Designing a minibinder against an Aurantimonas coralicida phosphatase domain

The target was the tyrosine specific protein phosphatases domain-containing protein from Aurantimonas coralicida.

Target sequence: MTELVRTATCIVEGLLWAGSVRSLDLCTLLDLQEQGLRRVISVLPIGNRPCDQSAEFIRQLLARLKLQHRIVVSADDAALPPDYVAHALGDDLAPTLIHCNAGQNRSTALAACWLIHHRIGAGTLLDAARALSCIMEQRARDLGAVPRLWPAMQANVEAFAAWKDAQP

Starting binder sequence: MSAEKMKEILKDPEKQVDLLIKVEDKIDSTDDGRSIKELVDEAAEEFAEENGVDVSDPEVKELLKDFSEKVANFMEGRN

Modelled complex:
Amino acid sequence: MTELVRTATCIVEGLLWAGSVRSLDLCTLLDLQEQGLRRVISVLPIGNRPCDQSAEFIRQLLARLKLQHRIVVSADDAALPPDYVAHALGDDLAPTLIHCNAGQNRSTALAACWLIHHRIGAGTLLDAARALSCIMEQRARDLGAVPRLWPAMQANVEAFAAWKDAQP
Amino acid sequence: MSAEKMKEILKDPEKQVDLLIKVEDKIDSTDDGRSIKELVDEAAEEFAEENGVDVSDPEVKELLKDFSEKVANFMEGRN
Repeated sequence: MTELVRTATCIVEGLLWAGSVRSLDLCTLLDLQEQGLRRVISVLPIGNRPCDQSAEFIRQLLARLKLQHRIVVSADDAALPPDYVAHALGDDLAPTLIHCNAGQNRSTALAACWLIHHRIGAGTLLDAARALSCIMEQRARDLGAVPRLWPAMQANVEAFAAWKDAQP
Repeated sequence: MSAEKMKEILKDPEKQVDLLIKVEDKIDSTDDGRSIKELVDEAAEEFAEENGVDVSDPEVKELLKDFSEKVANFMEGRN
């Protein structure tokens, strides 16, 4: 089995990819950049601190490739305020890779929020269940198994969808 | 063996950064009329050799060709 085939999944052609931290390697990033990638959102339990040498070199790699890098601080079981998520996702429609360590829980939740936030890609995805199903179905094809989504992250997507619906 | 080493280098974030630095330095320091593609090819081969990889290995040549093409496209497009 090759890990490279399963590190990043195209969710919305030319606009959204979701994956694991292993998708942040030079060849993968260059391939995605040729497809229009401009932004990487990392969902990490601790901020991007220099105590992890691999994380520091990944930051340097992204900077040298001139990719925007945003960090969402979250453990797998943390509550995510919807306005914090909206700020990280941004109002602009930039082609984005969203990843966490294993590419199953946090990145799946944030990718679903991306679909809800921008209302594009897999049709009109106005609720949490439809957005999550889209991400999980496509990731499952690449992973060979349904991604493991924790109840807290499902709740975070539900809260984001409700928050988004309440906006003017 | 050399192809396995090269594959490991392409997975290591520190080596990937080092390789990009070498490419950037080669491009910035060379003014002899060669194209960006030619300079990237040279930098990649030098980097592989510095890391103990046998660049005459056909599998290594294929890996380096794929890498060089992608990096050169990126470097040419950053104007």

Nothing here was measured; every structure and outcome is a computed prediction.

Round 1. Binder Gln16 was changed to Arg and Leu20 to Phe, both in helix 2. Gln16 had rested against target Asp25, Leu26 and Leu61 and hydrogen-bonded to the Leu26 backbone, while Leu20 had touched target Leu26 and Arg64. For this variant, predicted affinity fell sharply relative to the starting design. The binder could no longer be placed reliably on the target. Both new side chains were larger, so crowding near target Leu26 was plausible, though neither could be singled out.

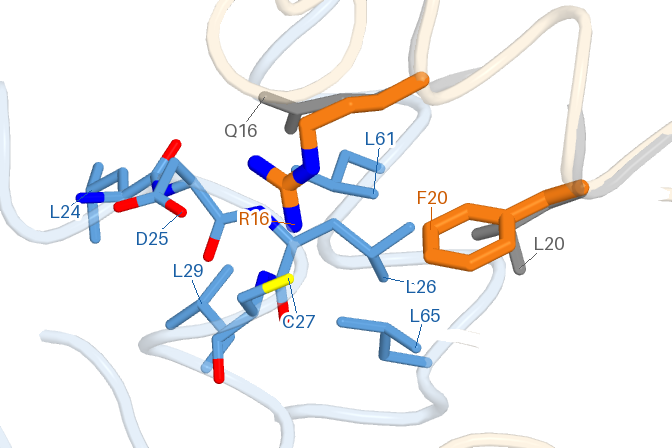
Gln16 to Arg and Leu20 to Phe, overlaid on the earlier pose near target Asp25, Leu26 and Leu61, with old side chains gray, new ones orange and target residues blue. Only one of the repeated predictions is pictured each time, with dashes for its possible hydrogen bonds; some don't hold up in repeat predictions, and the text doesn't count them.

Round 2. Binder Met1 was changed to Ser, Glu69 to Gln and Arg78 to His. Only Arg78, in helix 4, had reached the target, grazing Lys66. Introducing these mutations increased predicted affinity, and all three entered the running best. His78 brushed target Gln33 and Lys66, and binder Leu20 gained contact with target Leu65. Removing a positive charge beside a lysine may have helped, but the individual effects were not separated.

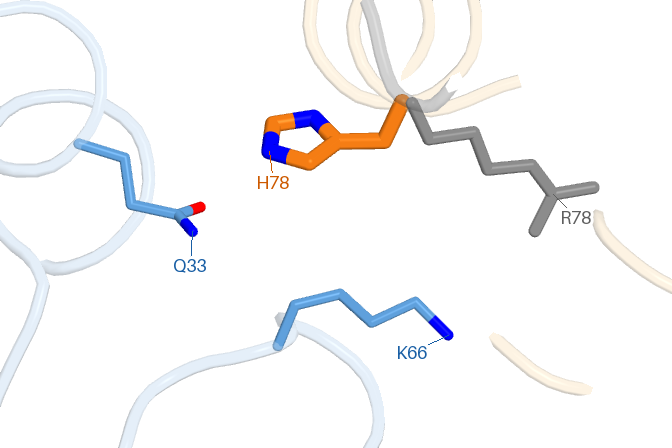
Arg78 to His, with target Gln33 and Lys66.

Round 3. Binder Gln16 was changed to Arg, Ile21 to Asp and Lys70 to Met. Gln16 had sat by target Leu26, and Ile21 against target Arg64. Lys70, in helix 4, had lain across target Cys27 and Leu30 and formed a salt bridge with Asp31. In comparison to the running best, this binder showed a large predicted loss of affinity. No dependable binding arrangement emerged. Arg16 was shared with round 1, which made it a suspect, although Asp21 also removed a hydrophobic side chain.

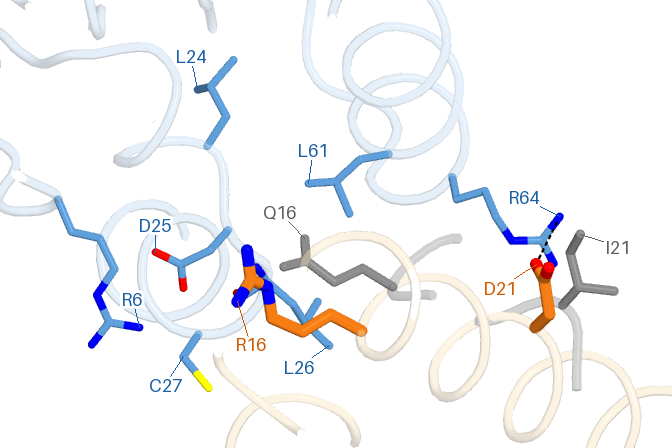
Gln16 to Arg and Ile21 to Asp, with target Asp25, Leu26, Leu61 and Arg64.

Round 4. Binder Lys70, the partner of target Cys27, Leu30 and Asp31, was changed to Met alone. Predicted affinity roughly matched the running best, which was retained. Met70 kept the Cys27 and Leu30 contacts without the salt bridge, and binder Lys11 came against target Arg6. The charge pair appeared dispensable when a flexible nonpolar chain covered the same surface. Met70 alone therefore did not explain round 3.

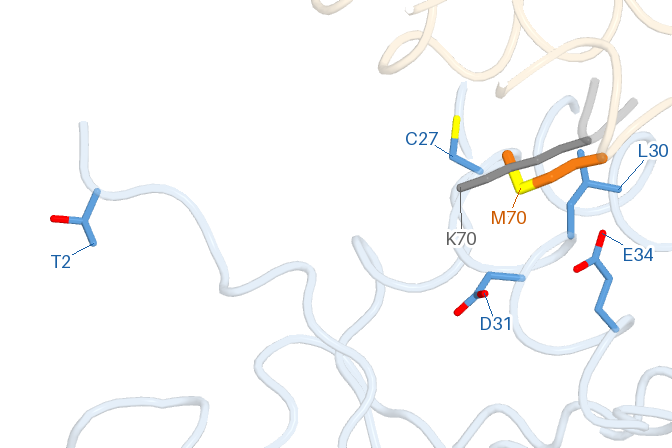
Lys70 to Met, with target Cys27, Leu30 and Asp31.

Round 5. Binder Glu14 was changed to Ala and Leu20 to Tyr. Glu14, in helix 2, had leaned on target Phe57, and Leu20 had sat among target Leu26, Arg64 and Leu65. The pair was classified as strongly affinity-reducing in the prediction and was dropped. The binder's placement became uncertain. As in round 1, an aromatic ring at position 20 may have been too bulky, though Ala14 also offered less cover for target Phe57.

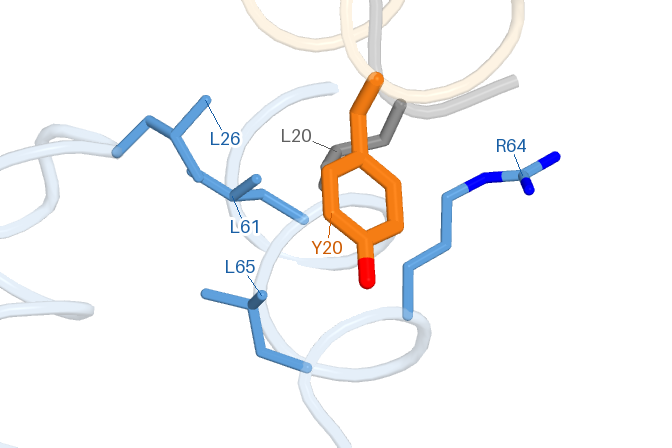
Leu20 to Tyr, with target Leu26, Leu61, Arg64 and Leu65.

Round 6. Binder Asp66 was changed to Asn and Met75 to Leu, two helix 4 positions without lasting target contact. The predicted binding outcome, against the running best, was a loss, and neither was kept. The new residues also stayed off the target, so contacts did not explain the result.

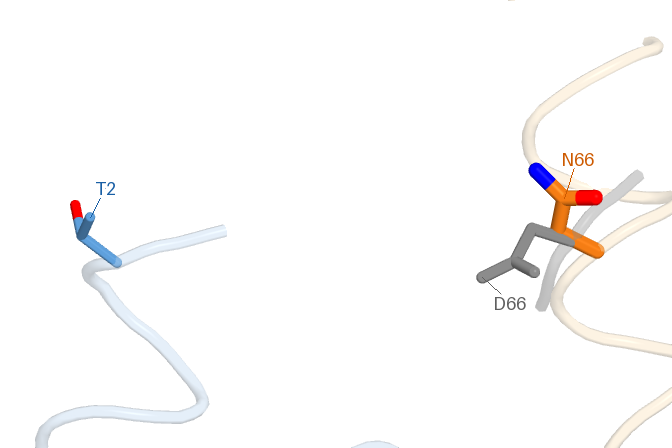
Asp66 to Asn, with target Thr2.

Round 7. Binder Ser29 in helix 2 was changed to Thr, and Gly77 in helix 4 to Ala. Neither had consistently touched the target. For this variant, predicted affinity rose, and it became the running best. No new contact accounted for the gain. Alanine favors helices more than glycine does, so Ala77 may have steadied helix 4, but it was not tested apart from Thr29.

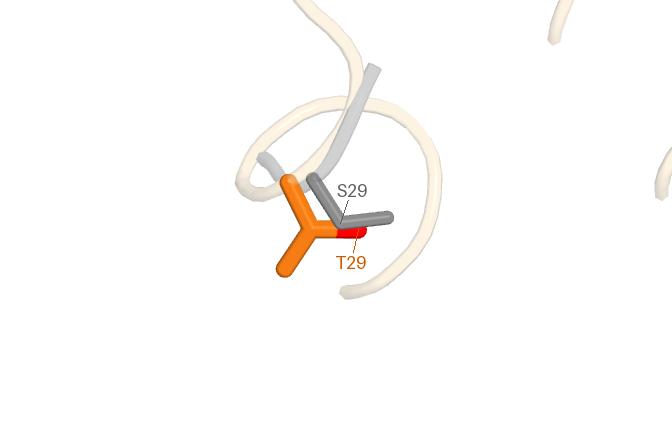
Ser29 to Thr, with no target residue near enough to show.

Round 8. Binder Phe74 was changed to Tyr. Its ring, in helix 4, had nestled against target Leu30, Gln33 and Leu65. Introducing the mutation decreased predicted affinity, so Phe74 stayed. Tyr74 preserved those contacts and added hydrogen bonding to the backbone of target Arg64 and Leu65. That bonding perhaps failed to repay the cost of taking the hydroxyl out of water.

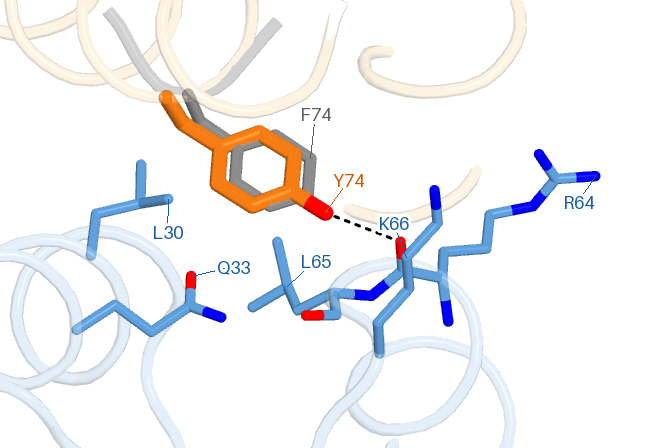
Phe74 to Tyr, with target Leu30, Gln33, Arg64 and Leu65.

Round 9. Binder Phe67, in helix 4, was changed to Ala. It had pressed against target Leu26 and Cys27. Compared with the running best, the binder carrying Ala67 showed a predicted gain in affinity and replaced it. Ala67 only grazed target Cys27, while binder Lys70 regained contact with that cysteine and Lys11 met target Arg6. The ring may have been oversized for its space, and removing it possibly let neighboring residues settle.

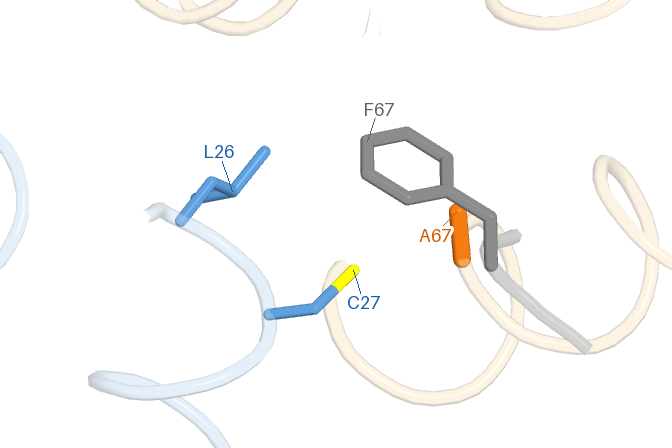
Phe67 to Ala, with target Leu26 and Cys27.

Round 10. Binder Leu20, still among target Leu26, Arg64 and Leu65, was changed to Tyr alone. Predicted affinity decreased greatly relative to the running best, and Leu20 was retained. Tyr20 touched target Arg64 and Leu65 and hydrogen-bonded to the Arg64 backbone, but lost Leu26. Binder Val17 also lost target Gln60. The ring seemed to fit poorly where a branched aliphatic chain had sat, which could by itself have accounted for round 5.

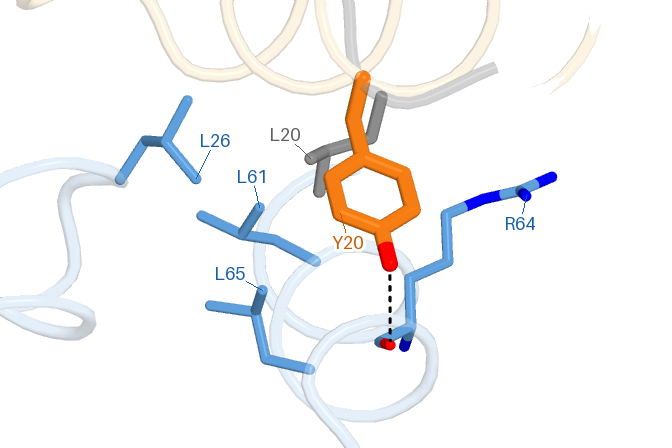
Leu20 to Tyr, with target Leu26, Leu61, Arg64 and Leu65.

Round 11. Binder Val71, in helix 4, was changed to Ala. It had made only light contact with target Leu26 and Leu30. The prediction classed this mutation as affinity-reducing, and it was set aside. Ala71 grazed just Leu30, and binder Pro13 lost target Phe57. Valine probably filled useful space between binder and target, despite its slight contacts.

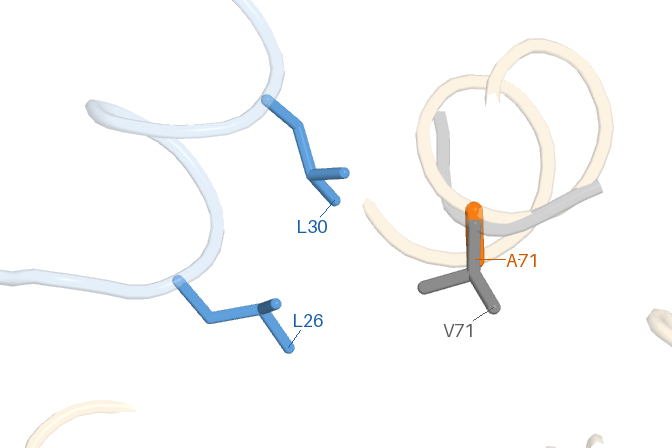
Val71 to Ala, with target Leu26 and Leu30.

Round 12. Binder Glu14 was changed to Lys and Glu24 to Ile, both in helix 2. Glu14 had lain against target Phe57, and Glu24 had formed a salt bridge with target Arg64. The predicted outcome, with the running best as the comparison, was a large loss, and both were discarded. Lys14 still touched Phe57, whereas Ile24 scarcely reached Arg64. The broken salt bridge was a likely cause, but the charge reversal at position 14 could also have contributed.

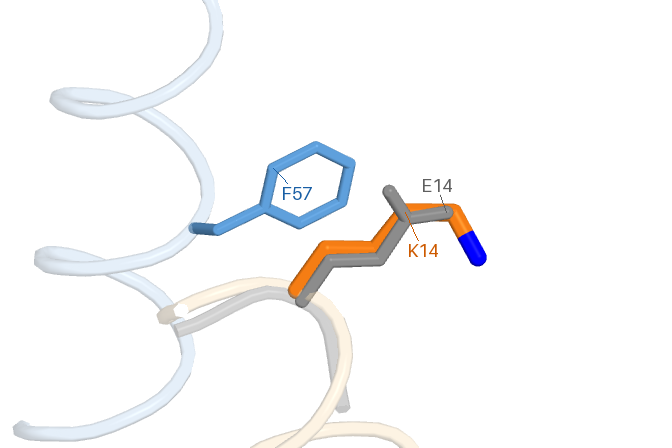
Glu14 to Lys, with target Phe57.

Round 13. Binder Pro13 was changed to Phe and Gln16 to Gly, about a turn apart in helix 2. Pro13 had touched target Phe57 and Ile58. Gln16 had contacted target Asp25, Leu26 and Leu61, with a hydrogen bond to the Leu26 backbone. For this variant, predicted affinity rose, making it the running best. Phe13 spread across target Leu24, Asp25, Ser54 and Ile58, while Gly16 lost the hydrogen bond and only skimmed Leu26 and Leu61. The ring may have filled a partly hydrophobic patch while glycine made room, though neither mutation was tried alone.

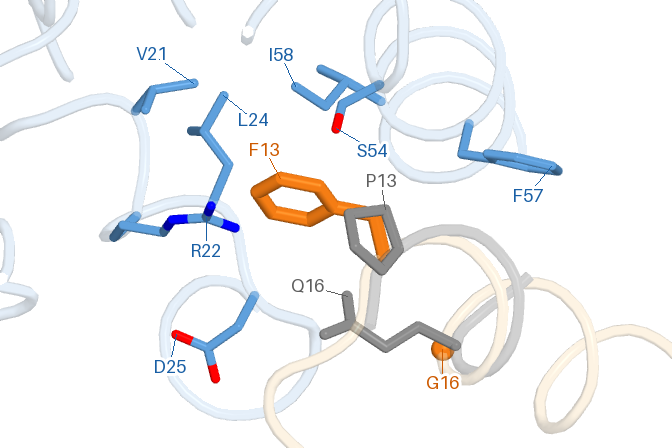
Pro13 to Phe and Gln16 to Gly, with target Leu24, Asp25, Ser54, Phe57 and Ile58.

Round 14. Binder Glu14, beside target Phe57, was changed to Met, and Lys70 to Tyr. Lys70 had covered target Cys27 and Leu30 and paired with Asp31. Introducing these mutations greatly decreased predicted affinity, and neither was carried forward. Met14 kept Phe57. Tyr70 kept the lysine's neighbors, exchanged the salt bridge for a hydrogen bond and reached target Glu34, while the binder Lys11 backbone hydrogen-bonded to target Arg6. These contacts did not explain the drop. Since Met70 had been tolerated, the rigid ring or the loss of Glu14 seemed likelier causes than the missing salt bridge.

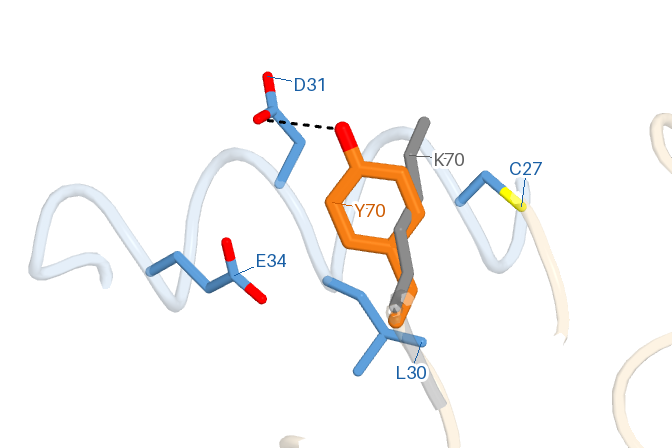
Lys70 to Tyr, with target Cys27, Leu30, Asp31 and Glu34.

Round 15. Binder Leu19 was changed to Ala, Leu20 to Asp and Lys70 to Arg. Leu19, in helix 2, had grazed target Leu26. Leu20 had contacted target Leu26, Arg64 and Leu65, and Lys70 had contacted target Cys27, Leu30 and Asp31. In comparison to the running best, this binder showed a large predicted loss of affinity and was not kept. It could not be positioned with any certainty. Placing charged Asp20 among leucines was the most plausible cause, although it was not isolated.

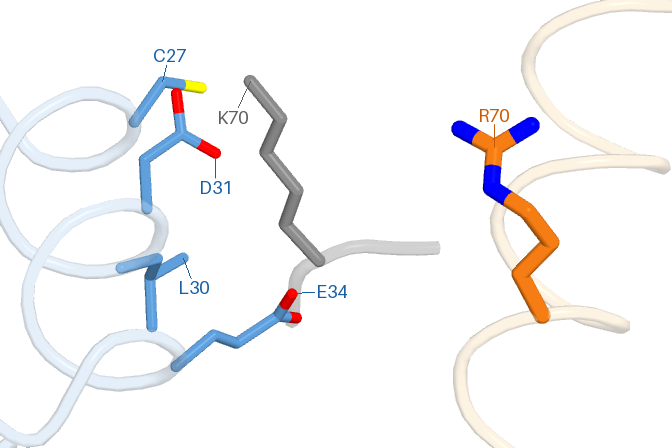
Lys70 to Arg, overlaid on the earlier pose, with target Cys27, Leu30, Asp31 and Glu34.

The best design overall came from round 13 and was predicted to bind far better than the start, with a confidently modelled interface. It carried Ser1, Phe13, Gly16, Thr29, Ala67, Gln69, Ala77 and His78.

Final binder sequence: SSAEKMKEILKDFEKGVDLLIKVEDKIDTTDDGRSIKELVDEAAEEFAEENGVDVSDPEVKELLKDASQKVANFMEAHN

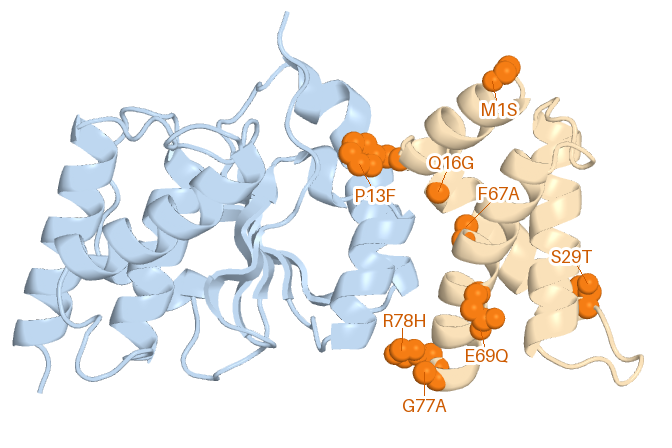
The final complex, with the target pale blue, the binder pale orange and side chains that differ from the start as orange spheres.

Against this target, the predictions favored closely fitted nonpolar side chains on binder helices 2 and 4. Leu20 suited target Leu26, Arg64 and Leu65, and Phe74 suited target Leu30, Gln33 and Leu65. Nearby, valine was preferred to alanine at binder position 71, and alanine to phenylalanine at 67. Phe13, facing target Leu24 and Ile58, was favored together with Gly16. Binder Val17, never varied, covered target Phe57, Gln60 and Leu61. Position 70 accepted a long flexible chain, Lys or Met, over target Cys27 and Leu30.

The predictions also supported keeping binder Glu14 by target Phe57, and Ile21 and Glu24 by target Arg64, although these were only changed in combination. They argued against tyrosine at binder positions 20 and 74, even with its added hydrogen bonding, and less directly against Arg16, Phe20, Asp20 and Tyr70.